# Residue replacements in a minibinder against a BrnT family toxin

## Sequences and site

The target is a bacterial toxin of the BrnT family: MITYDETKRLANLQNHQIDFVGCEAIFDGFTLTREDRRTAYGELRFQTLGVWNGVVVFIVHTPRGDDDHIISIRKAEKHEERIYWQARNR

The starting binder is a 92-residue minibinder: NVALYFEAEVEEDGETKEVSVELTEEMEEKIKEELGVESVDDLEVKVLKADKDDAIVKIRPKDSDDENKNLYALMIVDLEKKTGDFQIYIAN

The site on the target has a helical part (His79, Arg82, Ile83, Gln86 and Ala87) and a strand part (Thr31, Leu32, Thr33, Arg34 and Leu49), with Gly29, Phe30, Arg37 and Arg90 in loops. All structures and outcomes here come from computation, not from measurement. Each design is built on and compared with the incumbent, the best sequence so far.

## Design 1: I56E and Q87A

The pair I56E and Q87A is predicted to be damaging. It puts a charge in place of a hydrophobic side chain on binder strand 4 and removes an amide from strand 6. Neither this design nor the starting binder can be placed reliably on the target, so contacts cannot explain the result.

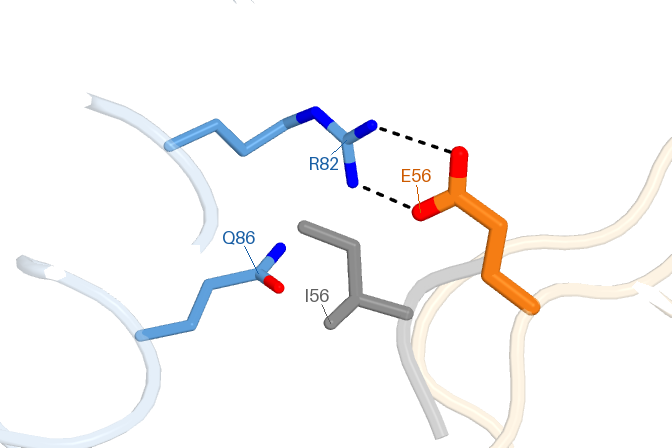
The I56E replacement with target Arg82 and Gln86; in the close-ups, the old side chain is gray, the new one orange and target residues blue. In every panel, a dashed line is a polar contact in that particular model; the text follows the consensus of the predictions, so the two can differ.

## Design 2: Y89N

Y89N alone is expected to give a weaker binder. A large aromatic ring on binder strand 6 becomes a short polar amide. The binding geometry is uncertain before and after, but the single change suggests that the ring contributes something asparagine cannot.

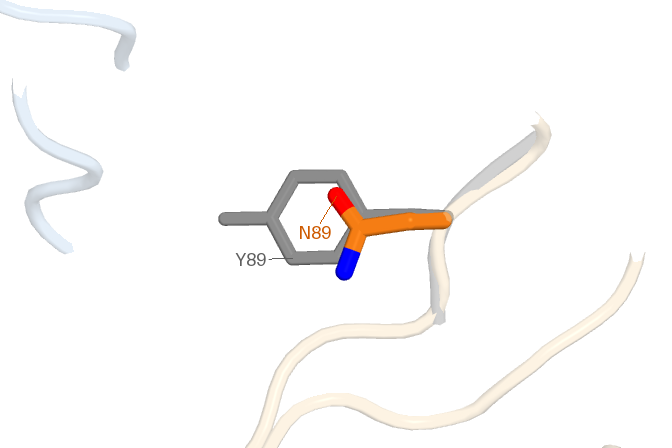
Y89N, with the old binder laid onto the new pose and no target residue near enough to draw.

## Design 3: K49W, I76L and Y89N

The calculation disfavors K49W, I76L and Y89N together. Binder strand 3 trades a positive charge for a bulky ring, strand 5 changes the branching of one side chain, and strand 6 loses its tyrosine. No dependable complex emerges. Y89N is unfavorable alone and may account for the outcome, leaving the other replacements unresolved.

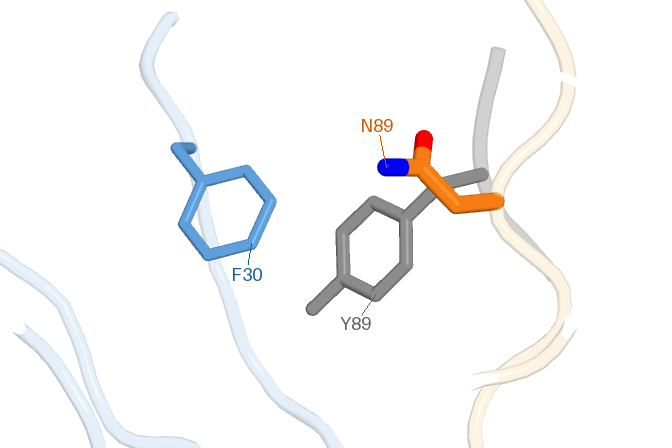
Y89N and target Phe30, with the old binder laid onto the new pose.

## Design 4: I90T, A91N and N92M

With I90T, A91N and N92M, the design is expected to be a weaker binder. The last three residues of strand 6 all change, two becoming more polar and one less so. Without a trustworthy placement on the target the cause stays open, and the starting binder remains the incumbent.

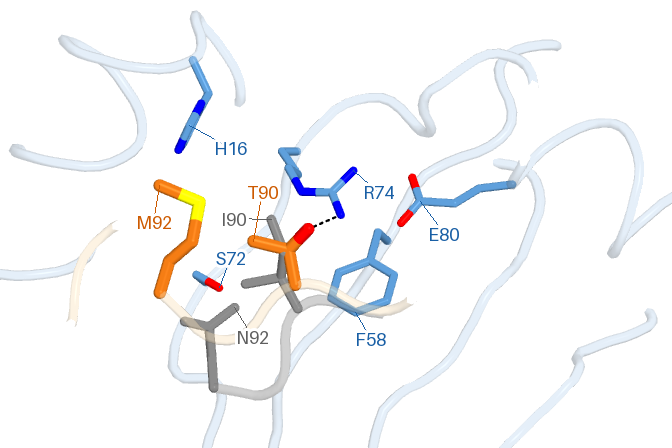
I90T and N92M with target His16, Phe58, Ser72, Arg74 and Glu80.

## Design 5: K49D

K49D is predicted to be highly advantageous, and this design becomes the incumbent. The binder now takes a well-defined position, in which Asp49 on strand 3 forms a salt bridge with target Arg82 and rests against target Gln86. A lysine here would bring its positive charge close to that of the arginine. The gain may therefore reflect relief of repulsion, the new attraction, the fit of a shorter side chain, or a mixture of these.

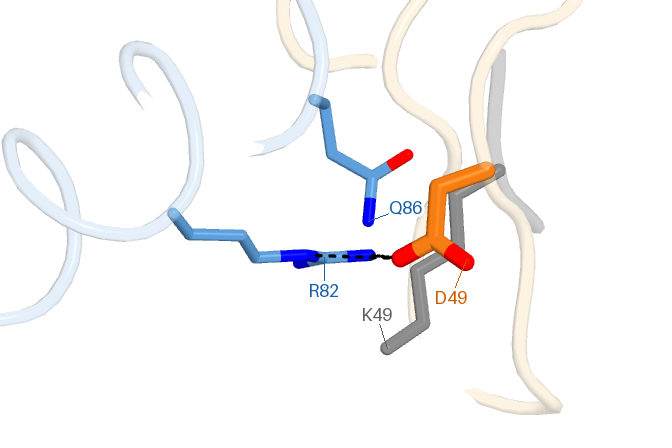
K49D with target Arg82 and Gln86.

## Design 6: K46H and Y89F

Combining K46H with Y89F is disfavored by the calculation. Binder Lys46, on strand 3, only grazes target Arg90, and histidine there makes no lasting contact. Binder Phe89 lies against target Leu32, Thr33 and Arg34, just as the tyrosine does. The missing hydroxyl or the missing lysine could matter, but the contacts change too little to say which.

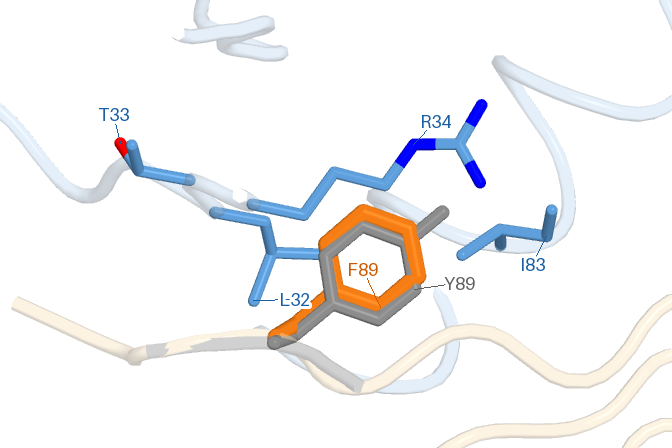
Y89F with target Leu32, Thr33, Arg34 and Ile83.

## Design 7: V2G, I88V and I90R

The design carrying V2G, I88V and I90R is expected to be a stronger binder, and all three replacements are carried forward. Their own contacts are unchanged. Binder position 2, in a loop, has no stable contact with the target, and position 88 on strand 6 still brushes target Thr33 and Arg34. Binder position 90 keeps its main-chain hydrogen bond to the backbone of target Thr33, a bond that isoleucine and arginine can both make.

Elsewhere, binder Leu74 gains hydrophobic contact with target Leu32 and Ile83. The benefit may come from a small change in how the binder sits, though no single replacement can be credited.

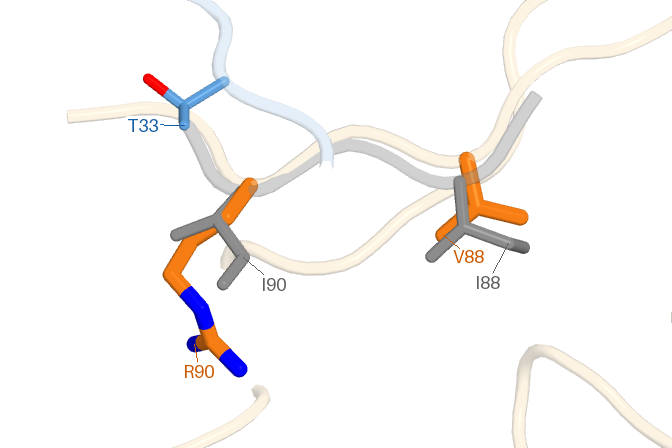
I90R and I88V with target Thr33.

## Design 8: N92F

N92F is predicted to be damaging. The binder's last residue keeps its backbone hydrogen bond with target Thr31, and the new ring adds contact with target Thr33. However, a backbone hydrogen bond linking binder Leu48 to target Arg90 disappears. One reading is that bulk at the end of strand 6 shifts the binder at the expense of strand 3.

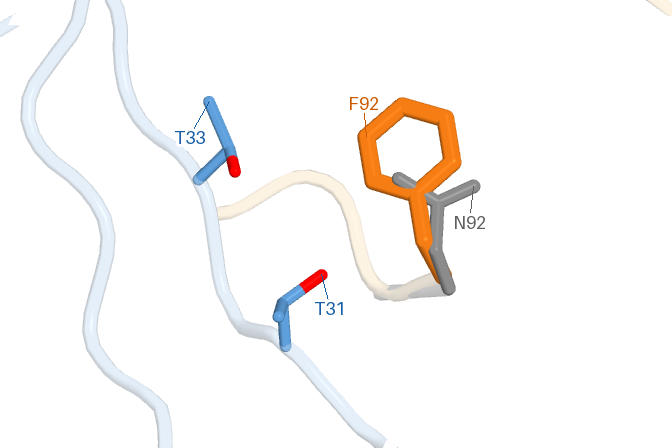
N92F with target Thr31 and Thr33.

## Design 9: D49E, Y89I and N92S

D49E, Y89I and N92S are strongly disfavored as a set, and the complex is no longer well defined. In the incumbent, Asp49 pairs with target Arg82, Tyr89 covers target Leu32 to Arg34, and Asn92 bonds to the backbone of target Thr31. Glutamate retains the charge and serine could make the same backbone bond, so loss of the broad aromatic ring is a plausible cause, although it is not isolated here.

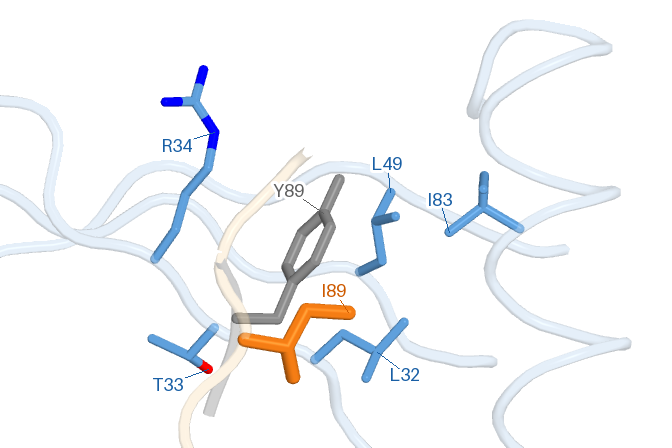
Y89I with target Leu32, Thr33, Arg34, Leu49 and Ile83, the variant being laid onto the earlier design's pose.

## Design 10: L74F

L74F is predicted to be tolerated, with about the same result as the incumbent, which is retained. Phenylalanine on binder strand 5 keeps the leucine's contacts with target Leu32 and Ile83 and also reaches target Ala87. Binder Tyr89 gains contact with target Leu49, while binder Gln87 stops resting against target Arg34. This nonpolar patch appears to have room for a larger hydrophobic residue without rewarding it.

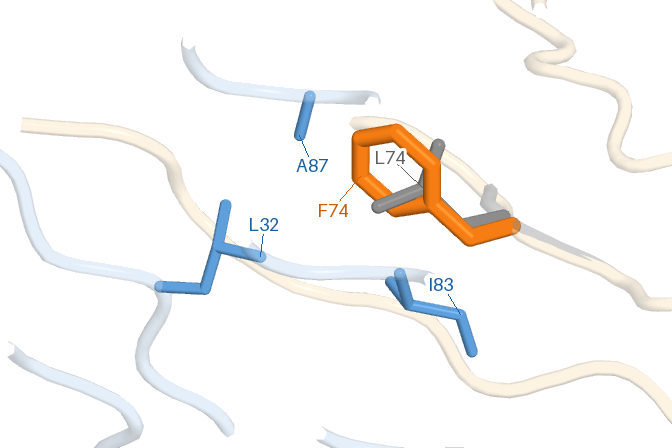
L74F with target Leu32, Ile83 and Ala87.

## Design 11: D49T and Y72L

The calculation favors D49T with Y72L, making this design the new incumbent. Binder Thr49 stays against target Gln86 but gives up the salt bridge to Arg82. On strand 5, binder Tyr72 touches target Leu32, whereas Leu72 has no persistent target contact. Meanwhile, binder Leu74 extends its contacts to target Ala87.

Both replaced positions thus lose an interaction while the design improves. The smaller residue at 72 may let Leu74 settle more fully, but the two replacements are not tested separately. The salt bridge is evidently dispensable in this setting, which suggests that K49D helps at least partly by removing the lysine.

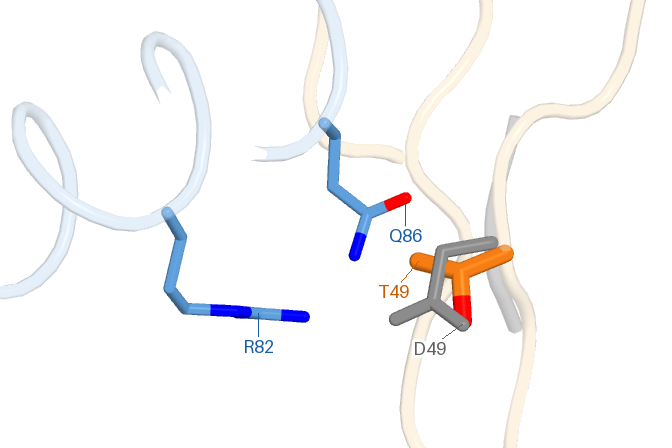
D49T with target Arg82 and Gln86.

## Design 12: V19P, T49D and G84A

V19P, T49D and G84A yield what is expected to be a much weaker binder. Binder Asp49 regains its salt bridge with target Arg82, and binder Asp51 joins it. Binder Ile56 moves from target Gln86 to Ile83 and binder Leu72 reaches target Ala87, but binder Leu48 and Leu74 lose contact with target Arg90 and Leu32, respectively.

Positions 19 and 84 hold no regular contact with the target in either form. Since aspartate at 49 serves well in earlier incumbents, an effect on the binder's fold is plausible: proline could disrupt strand 2, or alanine could crowd a glycine site in strand 6.

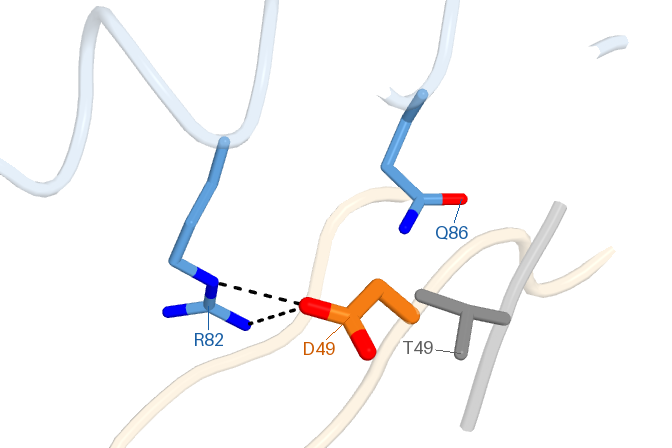
T49D with target Arg82 and Gln86.

## Design 13: L48P and N92Y

Together, L48P and N92Y are predicted to be severely damaging. Binder Leu48 lies against target Gln86 and Arg90, whereas proline only skims Gln86. Binder Tyr92 preserves the backbone bond with target Thr31. Binder Lys58 gains a hydrogen bond to the backbone of target Asn89, but binder Thr49 leaves target Gln86, and binder Leu74 leaves target Leu32 and Ile83.

Losses this widespread would fit a strand 3 distorted by proline. The tyrosine may also contribute, given the result with phenylalanine at 92.

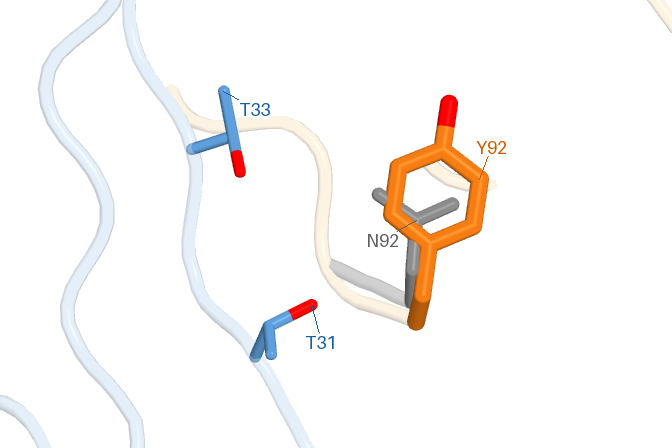
N92Y with target Thr31 and Thr33.

## Design 14: Q87S, V88G and N92Q

The calculation heavily disfavors Q87S, V88G and N92Q, all on strand 6, and finds no reliable binding arrangement. In the incumbent, Gln87 lies along target Arg34 and hydrogen-bonds to it, Val88 makes marginal contact with target Thr33 and Arg34, and Asn92 pairs with target Thr31. Serine may be too short to reach the arginine, and glycine may loosen the strand, but their effects cannot be separated.

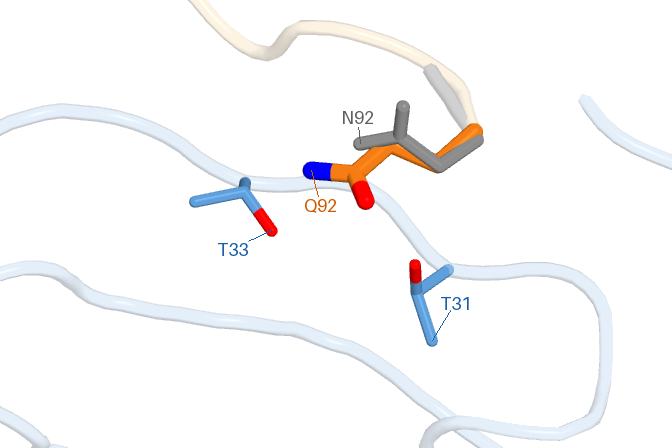
N92Q with target Thr31 and Thr33.

## Design 15: R90P

The single replacement R90P is expected to produce a far weaker binder, and its position on the target becomes uncertain. Binder residue 90 forms a backbone hydrogen bond with target Thr33 whether it is isoleucine or arginine. Proline lacks the amide hydrogen and restricts the main chain, so it probably prevents strand 6 from pairing with the target strand.

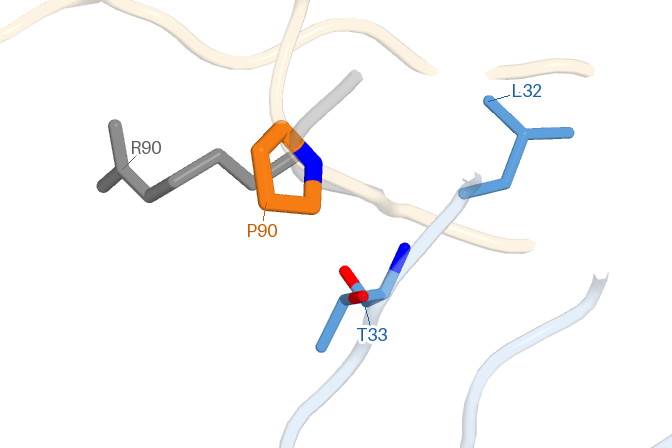
R90P with target Leu32 and Thr33, the variant being laid onto the earlier design's pose.

## Design 16: T49N, I56Q and Y89S

T49N, I56Q and Y89S are predicted to be very damaging in combination, leaving no dependable complex. In the incumbent, Thr49 touches target Gln86, Ile56 lies against target Arg82 and Gln86, and Tyr89 spans target Leu32, Thr33, Arg34, Leu49 and Ile83. The replacements strip nonpolar surface from the residues facing both parts of the site. Serine cannot cover the area of a tyrosine, though its share of the loss is unknown.

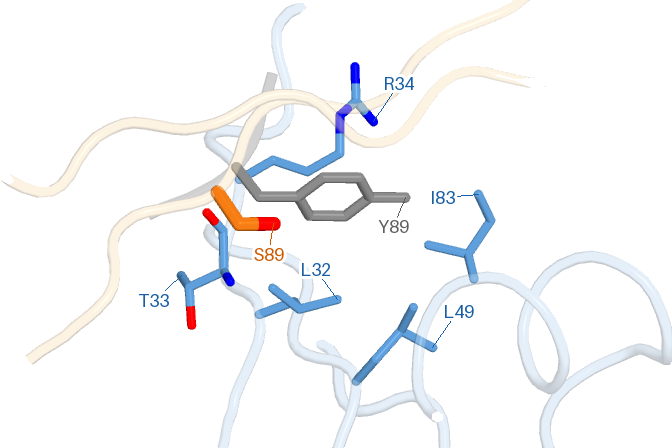
Y89S with target Leu32, Thr33, Arg34, Leu49 and Ile83, shown with the variant laid onto the earlier design's pose.

## Design 17: L74A

L74A is strongly disfavored by the calculation. Binder Leu74 contacts target Leu32, Ile83 and Ala87, and alanine holds none of them. Binder Ile76 also loses target Ile83, binder Glu34 loses its salt bridge with target Arg37, and binder Lys30 brings a like charge close to that arginine.

A new salt bridge from binder Asp51 to target Arg82 and a contact from binder Ile56 to target Ile83 do not compensate. Taken with the tolerance of phenylalanine, this suggests that position 74 needs enough hydrophobic bulk to fill the space between the target's strand and helix.

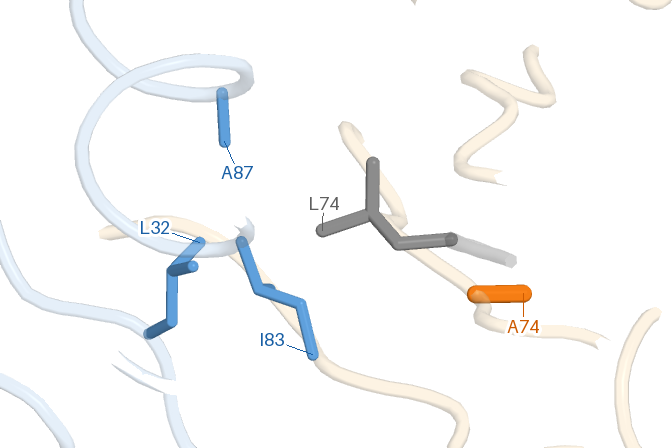
L74A with target Leu32, Ile83 and Ala87.

## Design 18: L48H, L74R and A91G

With L48H, L74R and A91G, the design is expected to be a much weaker binder, and it has no well-defined placement. Each replacement alters a nonpolar residue that touches the target in the incumbent: Leu48 at target Gln86 and Arg90, Leu74 at the patch around target Ile83, and Ala91 at target Phe30. Arginine at 74 would push a charge into that patch, near target Arg82. This is a likely liability, although the other replacements may add to it.

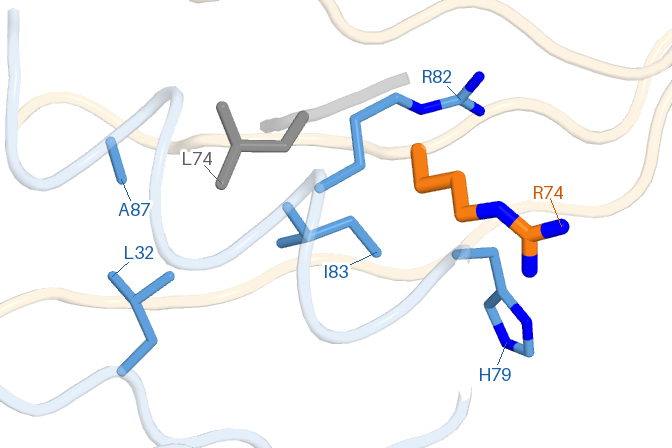
L74R with target Leu32, His79, Arg82, Ile83 and Ala87.

## The final design: V2G, K49T, Y72L, I88V and I90R

Design 11 is the best overall. It is expected to be a far stronger binder than the starting sequence, and its interface is modelled with confidence.

Its sequence is: NGALYFEAEVEEDGETKEVSVELTEEMEEKIKEELGVESVDDLEVKVLTADKDDAIVKIRPKDSDDENKNLLALMIVDLEKKTGDFQVYRAN

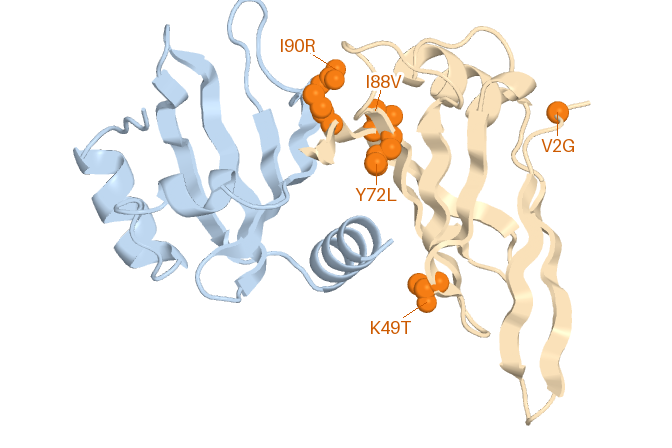
The whole final complex, with the target pale blue, the binder pale orange and side chains that differ from the start as orange spheres.

## What the target wants from a binder

The predictions favor a hydrophobic center over target Leu32 and Ile83. Binder position 74 needs a large nonpolar side chain, with leucine and phenylalanine about equal. Position 89 does best as tyrosine: every design replacing it is disfavored, although only asparagine is tested alone. Binder Ile76 extends this center to target His79 and Ile83.

Along the target strand, the predictions favor a regular binder strand 6 whose positions 90 and 92 pair through the backbone with target Thr33 and Thr31. Position 90 accepts isoleucine or arginine, and no design that replaces Asn92 improves on it. Binder Gln87 and Ala91 add contacts with target Arg34 and Phe30, respectively.

Facing the target helix, the favored binder has threonine or aspartate at 49, with nonpolar Leu48 and Ile56 beside it. Binder Asp54 and Glu34 form salt bridges with target Arg82 and Arg37, respectively, though neither is tested by replacement.

The predictions argue against lysine at binder position 49, a small residue at 74, phenylalanine at 92 and proline at 90, and probably against proline in the other strands and a charge at 74. Extra salt bridges to target Arg82 do not rescue designs that lose contact at the hydrophobic center.